# Designing a minibinder against a D15 surface antigen domain

The target is a bacterial surface antigen (D15) domain-containing protein from a Verrucomicrobiota bacterium, and the binder has 70 residues.

Target sequence: MDERFFNGGSTTVRSFGERDLGPHDHRGHPLGGEFYTIFNVEYTFPLYGELQGAVFVDAGNLLPEADNPGLGDMRYGIGAGLRYKLPIGPIRLDYGVNPNPREHEDFGAFHFSFGFAF

Starting design: EYIRIYYNDNPEALEAARSRFDDDGPGLYITILFVDPDGNSILIQIFIDEDGNVTIFIIDDDGIIIEIAA

Here is the predicted structure of the unmutated complex.
Amino acid sequence: MDERFFNGGSTTVRSFGERDLGPHDHRGHPLGGEFYTIFNVEYTFPLYGELQGAVFVDAGNLLPEADNPGLGDMRYGIGAGLRYKLPIGPIRLDYGVNPNPREHEDFGAFHFSFGFAF
Amino acid sequence: EYIRIYYNDNPEALEAARSRFDDDGPGLYITILFVDPDGNSILIQIFIDEDGNVTIFIIDDDGIIIEIAA
Repeated sequence: MDERFFNGGSTTVRSFGERDLGPHDHRGHPLGGEFYTIFNVEYTFPLYGELQGAVFVDAGNLLPEADNPGLGDMRYGIGAGLRYKLPIGPIRLDYGVNPNPREHEDFGAFHFSFGFAF
Repeated sequence: EYIRIYYNDNPEALEAARSRFDDDGPGLYITILFVDPDGNSILIQIFIDEDGNVTIFIIDDDGIIIEIAA
């Protein structure tokens, strides 16, 4: 298998920017991996009208080789967001915080999306 | 209550299902995903609405989808 997977971002672990979870080279570029996991728990609740709030915890990893699969090197996100349904498409805003950032990891990440899911 | 088993041969169906899961309104959303380099994967999605109704989707890399609604 020649393909490398990436993890981190708006649909995975929201404390990370897109593709920023996992090993990086000496210049800070994501290297990718061969095995990954994602765990999300999110509670959404109405605020008023079409506006909904959300709170979430995310977890995930990205391991370099598939012959050692497991839950090693797990990274976490804790955050909150807003959901607003419009006739022309839903709006999502999320901010996730990394409770224990490593040297190359940001404190958190903001995610914005607009549009219908397929 | 029902169980539905069906097939989706769209190679992007897993990614689309994962990215859209939390759009079903108020409730509790749980996602579990494992993916290996051979393309073997399993996606489990659990939604519990405000009334306590539970919906579970289990989706694998072959496009088999199991939907359980209670």

The binder's second strand, from G27 to V35, pairs through backbone hydrogen bonds with the target strand running from Y36 to T44. On the binder's helix, R18 hydrogen-bonds to target T11, and D22 forms a salt bridge with target R92.

All structures and binding outcomes here are computer predictions, not measurements. Each mutant is made from and compared with the baseline, the best design so far. Residues belong to the binder unless marked as the target's.

## Mutant 1

What does R20->V + G27->N + I30->Q + P37->E do?

Prediction: Computed binding drops sharply, and no reliable pose emerges. Glutamine puts a polar group where I30 lay against target V41, a plausible cost, though the four mutations cannot be separated.

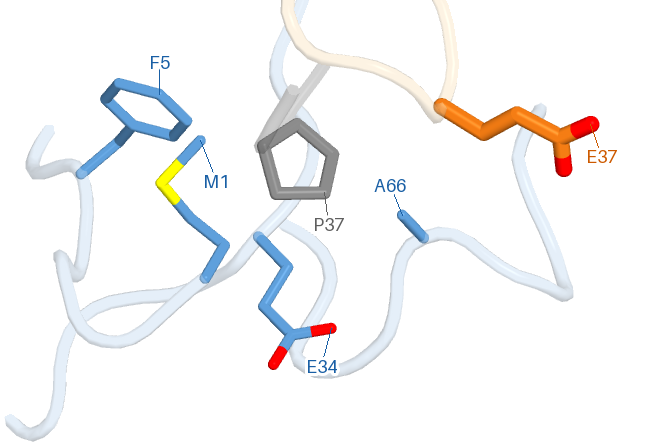
P37->E overlaid on the earlier pose near target F5, E34 and A66, with the old side chain gray, the new one orange and target residues blue. The close-ups each come from a single predicted structure, whose polar contacts are dashed; only those that persist from model to model count as bonds in the text.

## Mutant 2

How does D24->P + F34->E + Q45->R fare?

Prediction: Computed binding rises greatly, making this the baseline. Position 34 keeps target T37 and trades target F39 for F35. P24 has no steady contact, and R45 only grazes target F118.

The broader change is in the helix: R18 now hydrogen-bonds to the backbone of target F118, F21 rests on that residue, and D22 exchanges its salt bridge for contact with target F116. Covering these aromatic residues may explain the gain, but no single mutation can be credited.

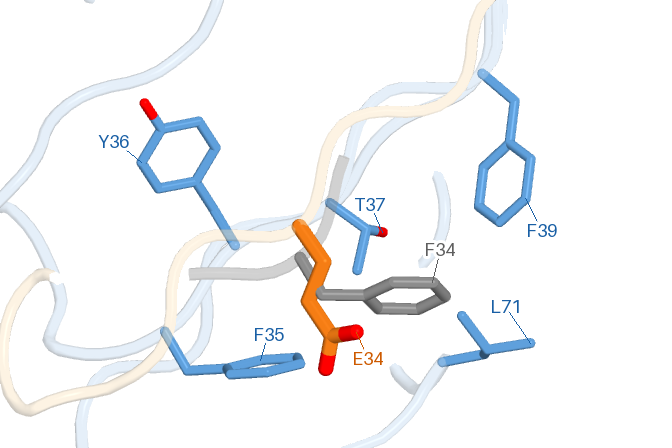
F34->E with target F35, T37 and F39.

## Mutant 3

What follows from P26->M + E34->P + V35->F?

Prediction: Expected affinity falls steeply. M26 reaches more target residues, but P34 loses target F35 and T37, and F35 of the binder lacks valine's backbone pairing with target Y36. Proline fits strands poorly and may unzip this end.

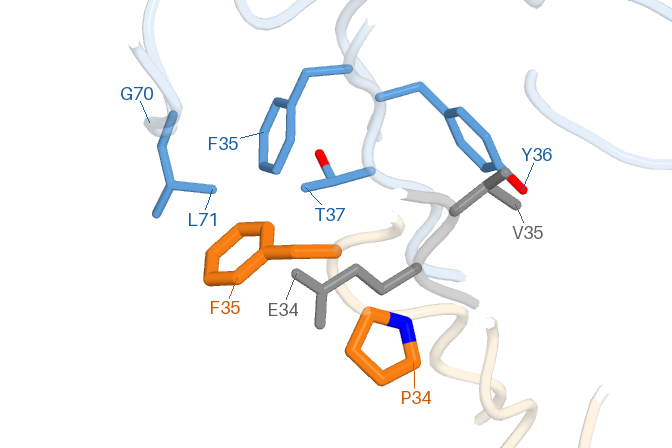
V35->F and E34->P near target F35, Y36 and T37, with the old binder overlaid on the new pose.

## Mutant 4

What happens with G25->N + G27->Y + D38->V?

Prediction: Computed binding goes far down. Y27 keeps its pairing with target T44 and adds contact with target Y43, but P26 leaves target P46 and Y29 leaves the side of target T44. Replacing glycines may distort the entry into the strand.

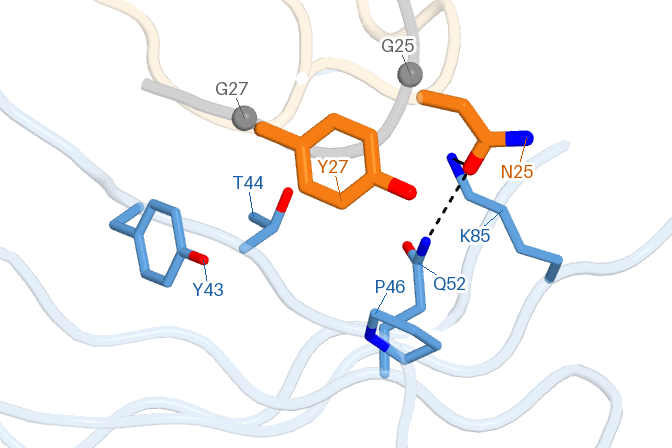
G27->Y and G25->N with target Y43, T44 and K85.

## Mutant 5

What is the effect of P26->S + G27->Y + I30->V + V35->K?

Prediction: The set is expected to reduce affinity greatly, and the binder's placement becomes uncertain. Charged lysine probably suits the aromatic patch of target F5 and Y36 less well than valine.

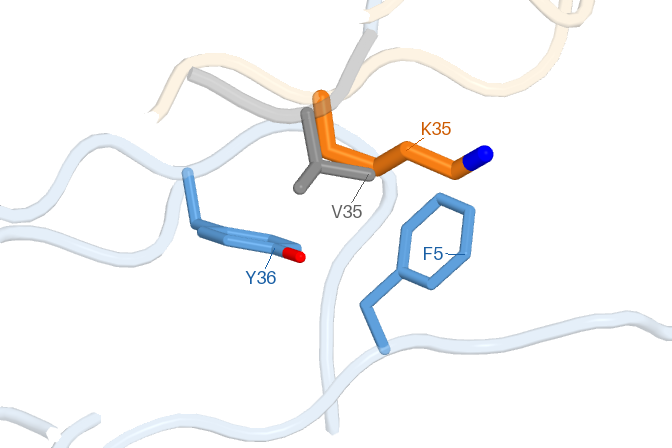
V35->K with target F5 and Y36.

## Mutant 6

How does Y29->F + L33->A + L43->R compare?

Prediction: Computed binding is much weaker. Alanine keeps target I38 but cannot reach target Y36 or F118. R43 also loses target F118, and the helix gives up its hold on target F116 and F118. Removing two leucines probably strips away hydrophobic cover.

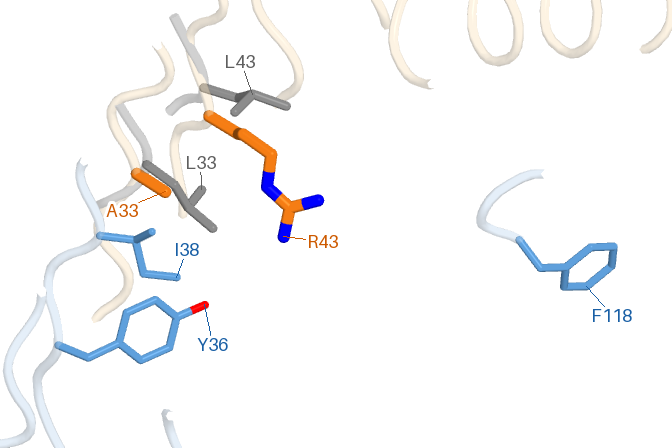
L33->A and L43->R with target Y36, I38 and F118.

## Mutant 7

Where does D23->S + L28->F + R45->I lead?

Prediction: It brings a large fall in computed binding. Neutral serine loses the salt bridge that D23, in the loop after the helix, makes with target K85, a likely cost. F28 still touches target Y43, while F21 and L33 lose target F118.

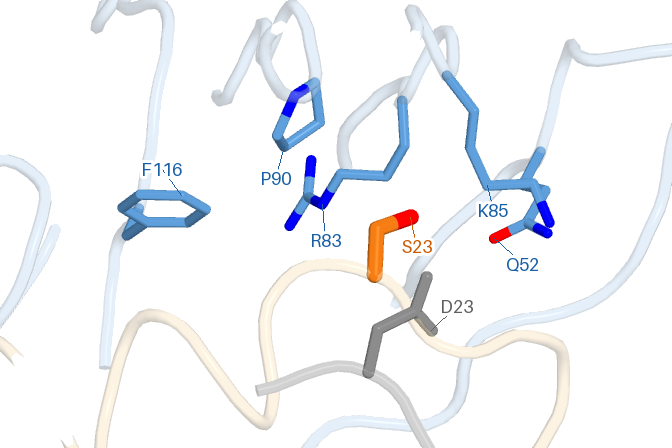
D23->S with target K85 and F116.

## Mutant 8

What comes of P26->M + Y29->W + E34->M + P37->R?

Prediction: Expected affinity is far lower. R37 gains a salt bridge and a backbone bond with target E34, but W29 loses target T44 and M34 loses target F35. A new charge pair evidently does not guarantee a better design.

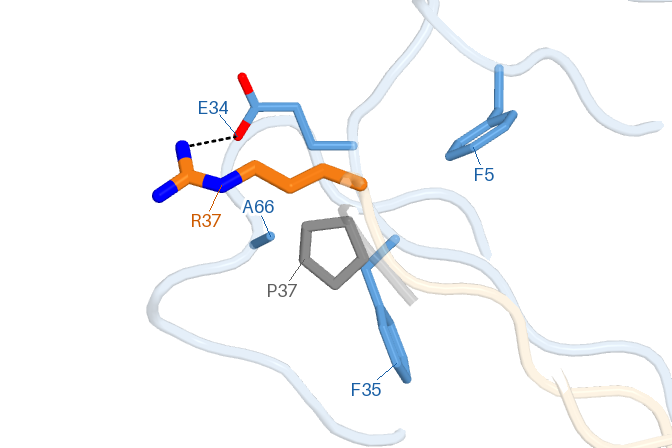
P37->R with target E34, F35 and A66.

## Mutant 9

How does D22->N + D23->E + V35->A affect the interface?

Prediction: Computed binding declines heavily. N22 and A35 keep their partners, but E23 lacks the salt bridge to target K85, suggesting that length matters as well as charge. The bond from R18 to target F118 also disappears.

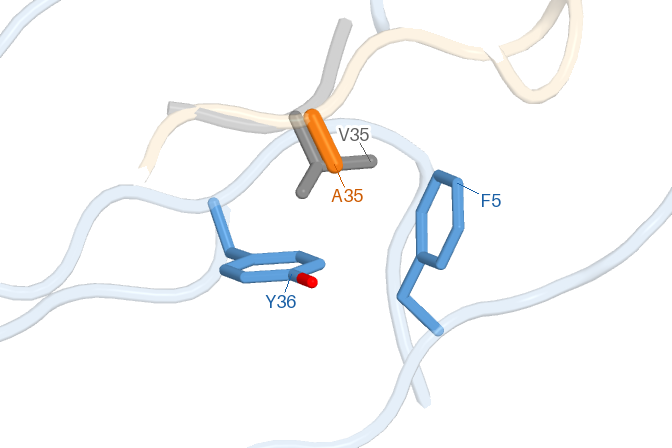
V35->A with target F5 and Y36.

## Mutant 10

What does D23->P + L28->F + P37->D change?

Prediction: This should reduce affinity greatly. P23 loses target K85 and F116, while R18, T31 and L33 lose target F118. D37 gains a backbone bond to target E34, though it brings two negative charges together.

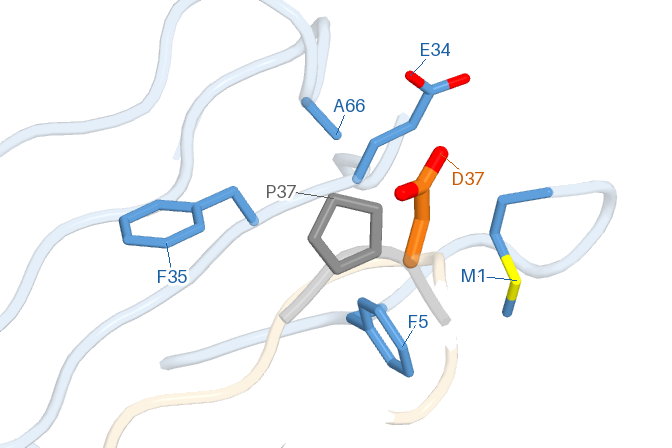
P37->D with target E34, F35 and A66.

## Mutant 11

How does D22->L + Y29->Q + T31->W + I32->F perform?

Prediction: Computed binding goes down by a wide margin. W31 gains contacts with target I38 and N40, and F32 adds target T37. However, Q29 loses target T44, and positions 18, 31 and 33 lose target F118, perhaps because tryptophan crowds it.

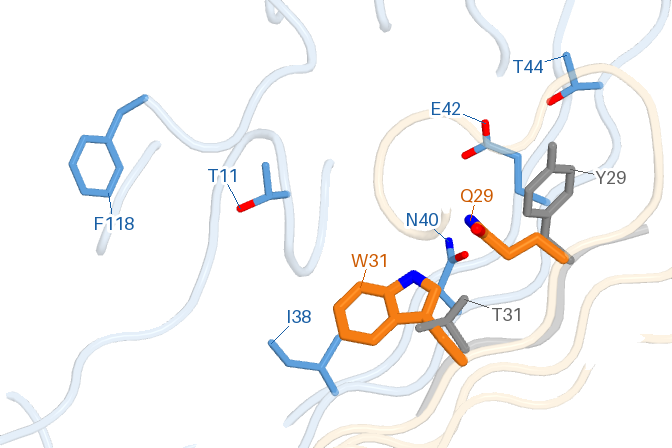
T31->W and Y29->Q with target I38, N40, T44 and F118.

## Mutant 12

What results from Y2->P + D22->N + P37->E + A70->N?

Prediction: Computed binding is essentially unchanged, and the baseline stays. Positions 2 and 70 make no steady contact, and N22 keeps target F116. E37 gains a backbone bond to target E34, possibly offsetting their like charges. This suggests that other mutations drive the losses in mutants 1 and 9.

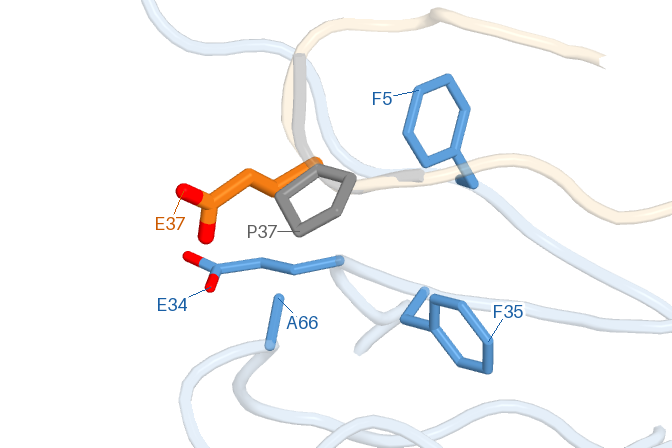
P37->E with target E34, F35 and A66.

## Mutant 13

What happens under D23->P + I30->M + E34->K + L43->F?

Prediction: Expected affinity drops a long way. M30 and K34 keep their partners, but the pose shifts, the salt bridge to target K85 breaks, and R18 and F43 lose target F118. The region around the helix again seems sensitive.

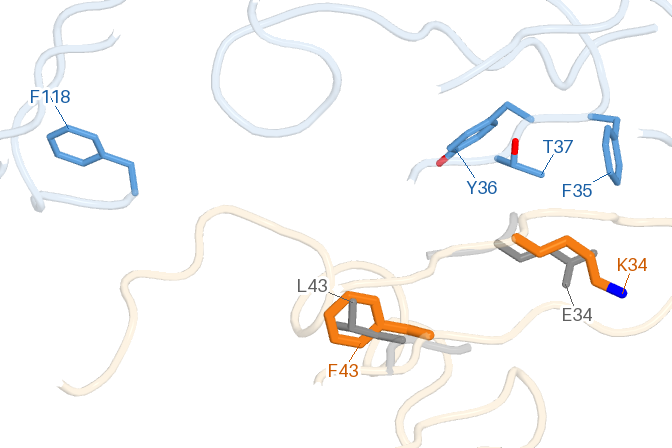
E34->K and L43->F with target F35, T37 and F118.

## Mutant 14

How does Y29->N + L33->I + L43->R turn out?

Prediction: Computed binding falls far below the baseline, although R43 and R45 both touch target F118. N29 loses target T44, I33 loses target Y36 and F118, and R18 loses its hydrogen bond. Side-chain shape may matter at 33, since even leucine's isomer reaches fewer partners.

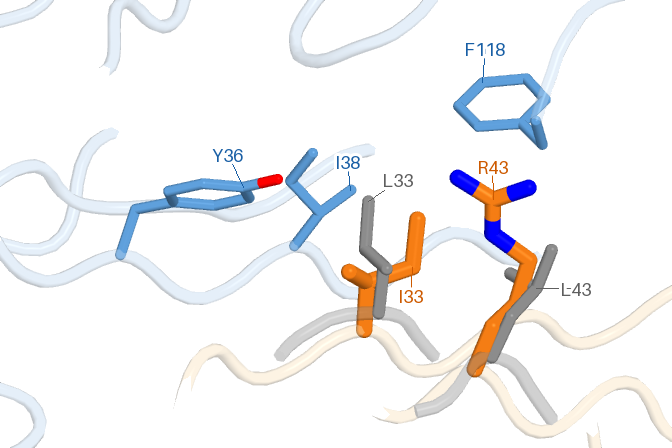
L33->I and L43->R with target Y36, I38 and F118.

## Mutant 15

What is expected from R18->N + I30->L + D36->E + P37->N?

Prediction: Computed binding suffers a large loss. N18, probably too short, makes no bond to target F118, L30 only brushes target V41, and N37 loses target F35 and A66. E36 does settle against target F35.

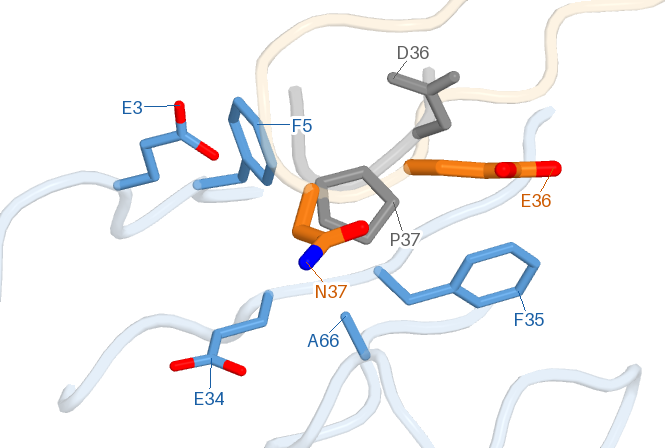
P37->N and D36->E with target E34, F35 and A66.

## Mutant 16

What does I30->W + L33->F + P37->E bring?

Prediction: Expected affinity plunges, leaving no dependable pose. P37->E is tolerated in mutant 12, so the likelier cause is aromatic bulk where I30 meets target V41 or L33 meets target Y36 and I38.

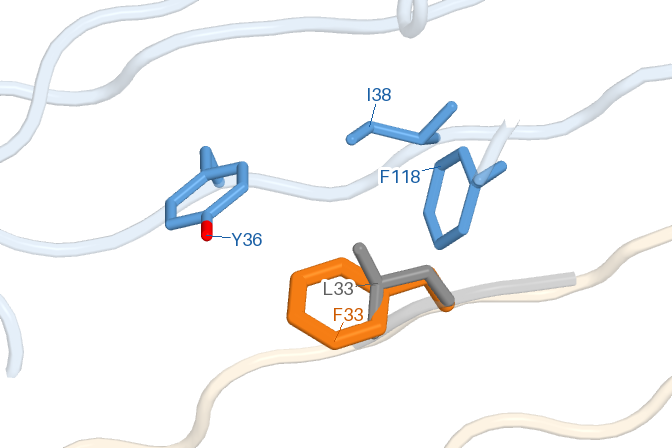
L33->F with target Y36, I38 and F118.

## Mutant 17

How does D22->Q + I32->F + P37->K + T55->I fare?

Prediction: The set is expected to enhance affinity and becomes the baseline. The longer Q22 keeps target F116 and adds a hydrogen bond to the backbone of target F118. F32 spans target T37 as well as F39. K37, unlike proline, can donate a backbone hydrogen bond, and it pairs with target E34. I55 has no steady contact, and L33 loses target F118. The three added interactions may all help, but none is isolated.

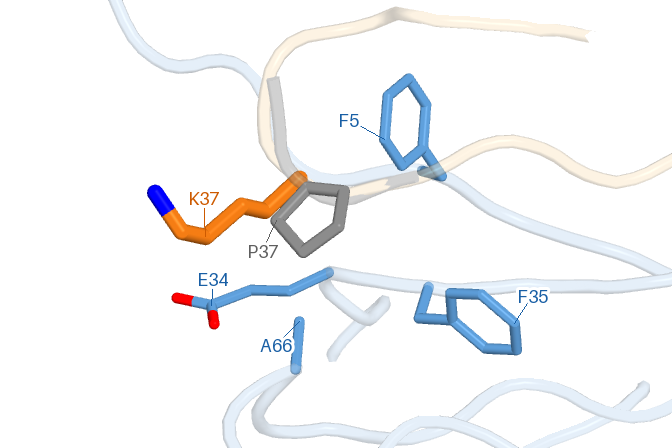
P37->K with target E34, F35 and A66.

## Mutant 18

What follows from G27->S + L28->D + Y29->R + L43->F?

Prediction: Computed binding collapses, and no clear pose remains. Three consecutive residues in the pairing strand change, including L28, whose hydrophobic contact with target Y43 aspartate is unlikely to replace.

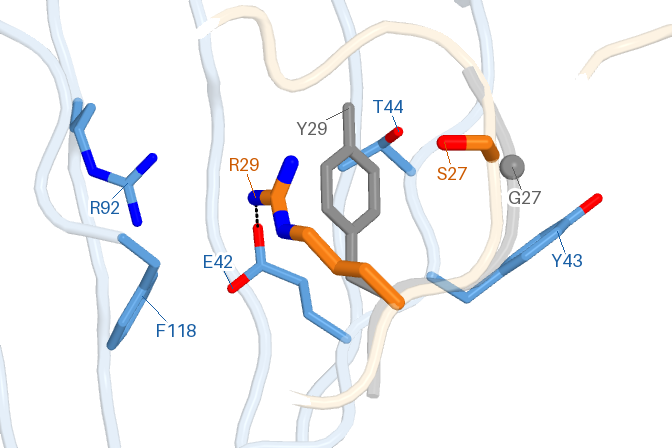
Y29->R and G27->S with target E42, Y43 and T44.

## What this target wants

The best design is mutant 17, which carries its own mutations and those of mutant 2. Its predicted binding is far stronger than the starting design's.

Final design: EYIRIYYNDNPEALEAARSRFQDPGPGLYITFLEVDKDGNSILIRIFIDEDGNVIIFIIDDDGIIIEIAA

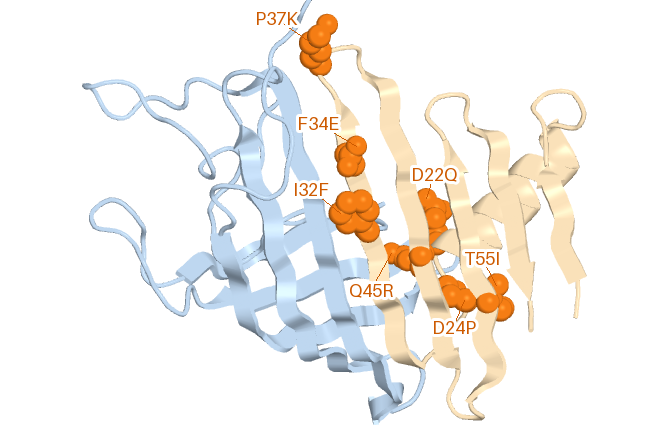
The final complex, with the target pale blue, the binder pale orange and side chains that differ from the start as orange spheres.

Because mutations come in groups, preferences at single positions are inferences. The predictions favor an unbroken binder strand pairing with target Y36 to T44, extended by a backbone bond from position 37 to target E34. Along it, they favor glycine at 27, tyrosine at 29 against target T44, and a small threonine at 31. Hydrophobic side chains complete the fit: L28 on target Y43, I30 on target V41, F32 on target F39, L33 on target Y36 and I38, and V35 on target F5 and Y36. Position 34 accepts glutamate beside target F35 and T37.

They also favor a second anchor around target F116 and F118, with long hydrogen-bond donors at 18 and 22, hydrophobic F21 and L43, and a short acidic D23 paired with target K85.

They disfavor proline within the pairing strand, replacing G27 or Y29, aromatic bulk at 30 or 33, and gaining local contacts at the expense of the K85 salt bridge or the bond from R18 to the target's last residue.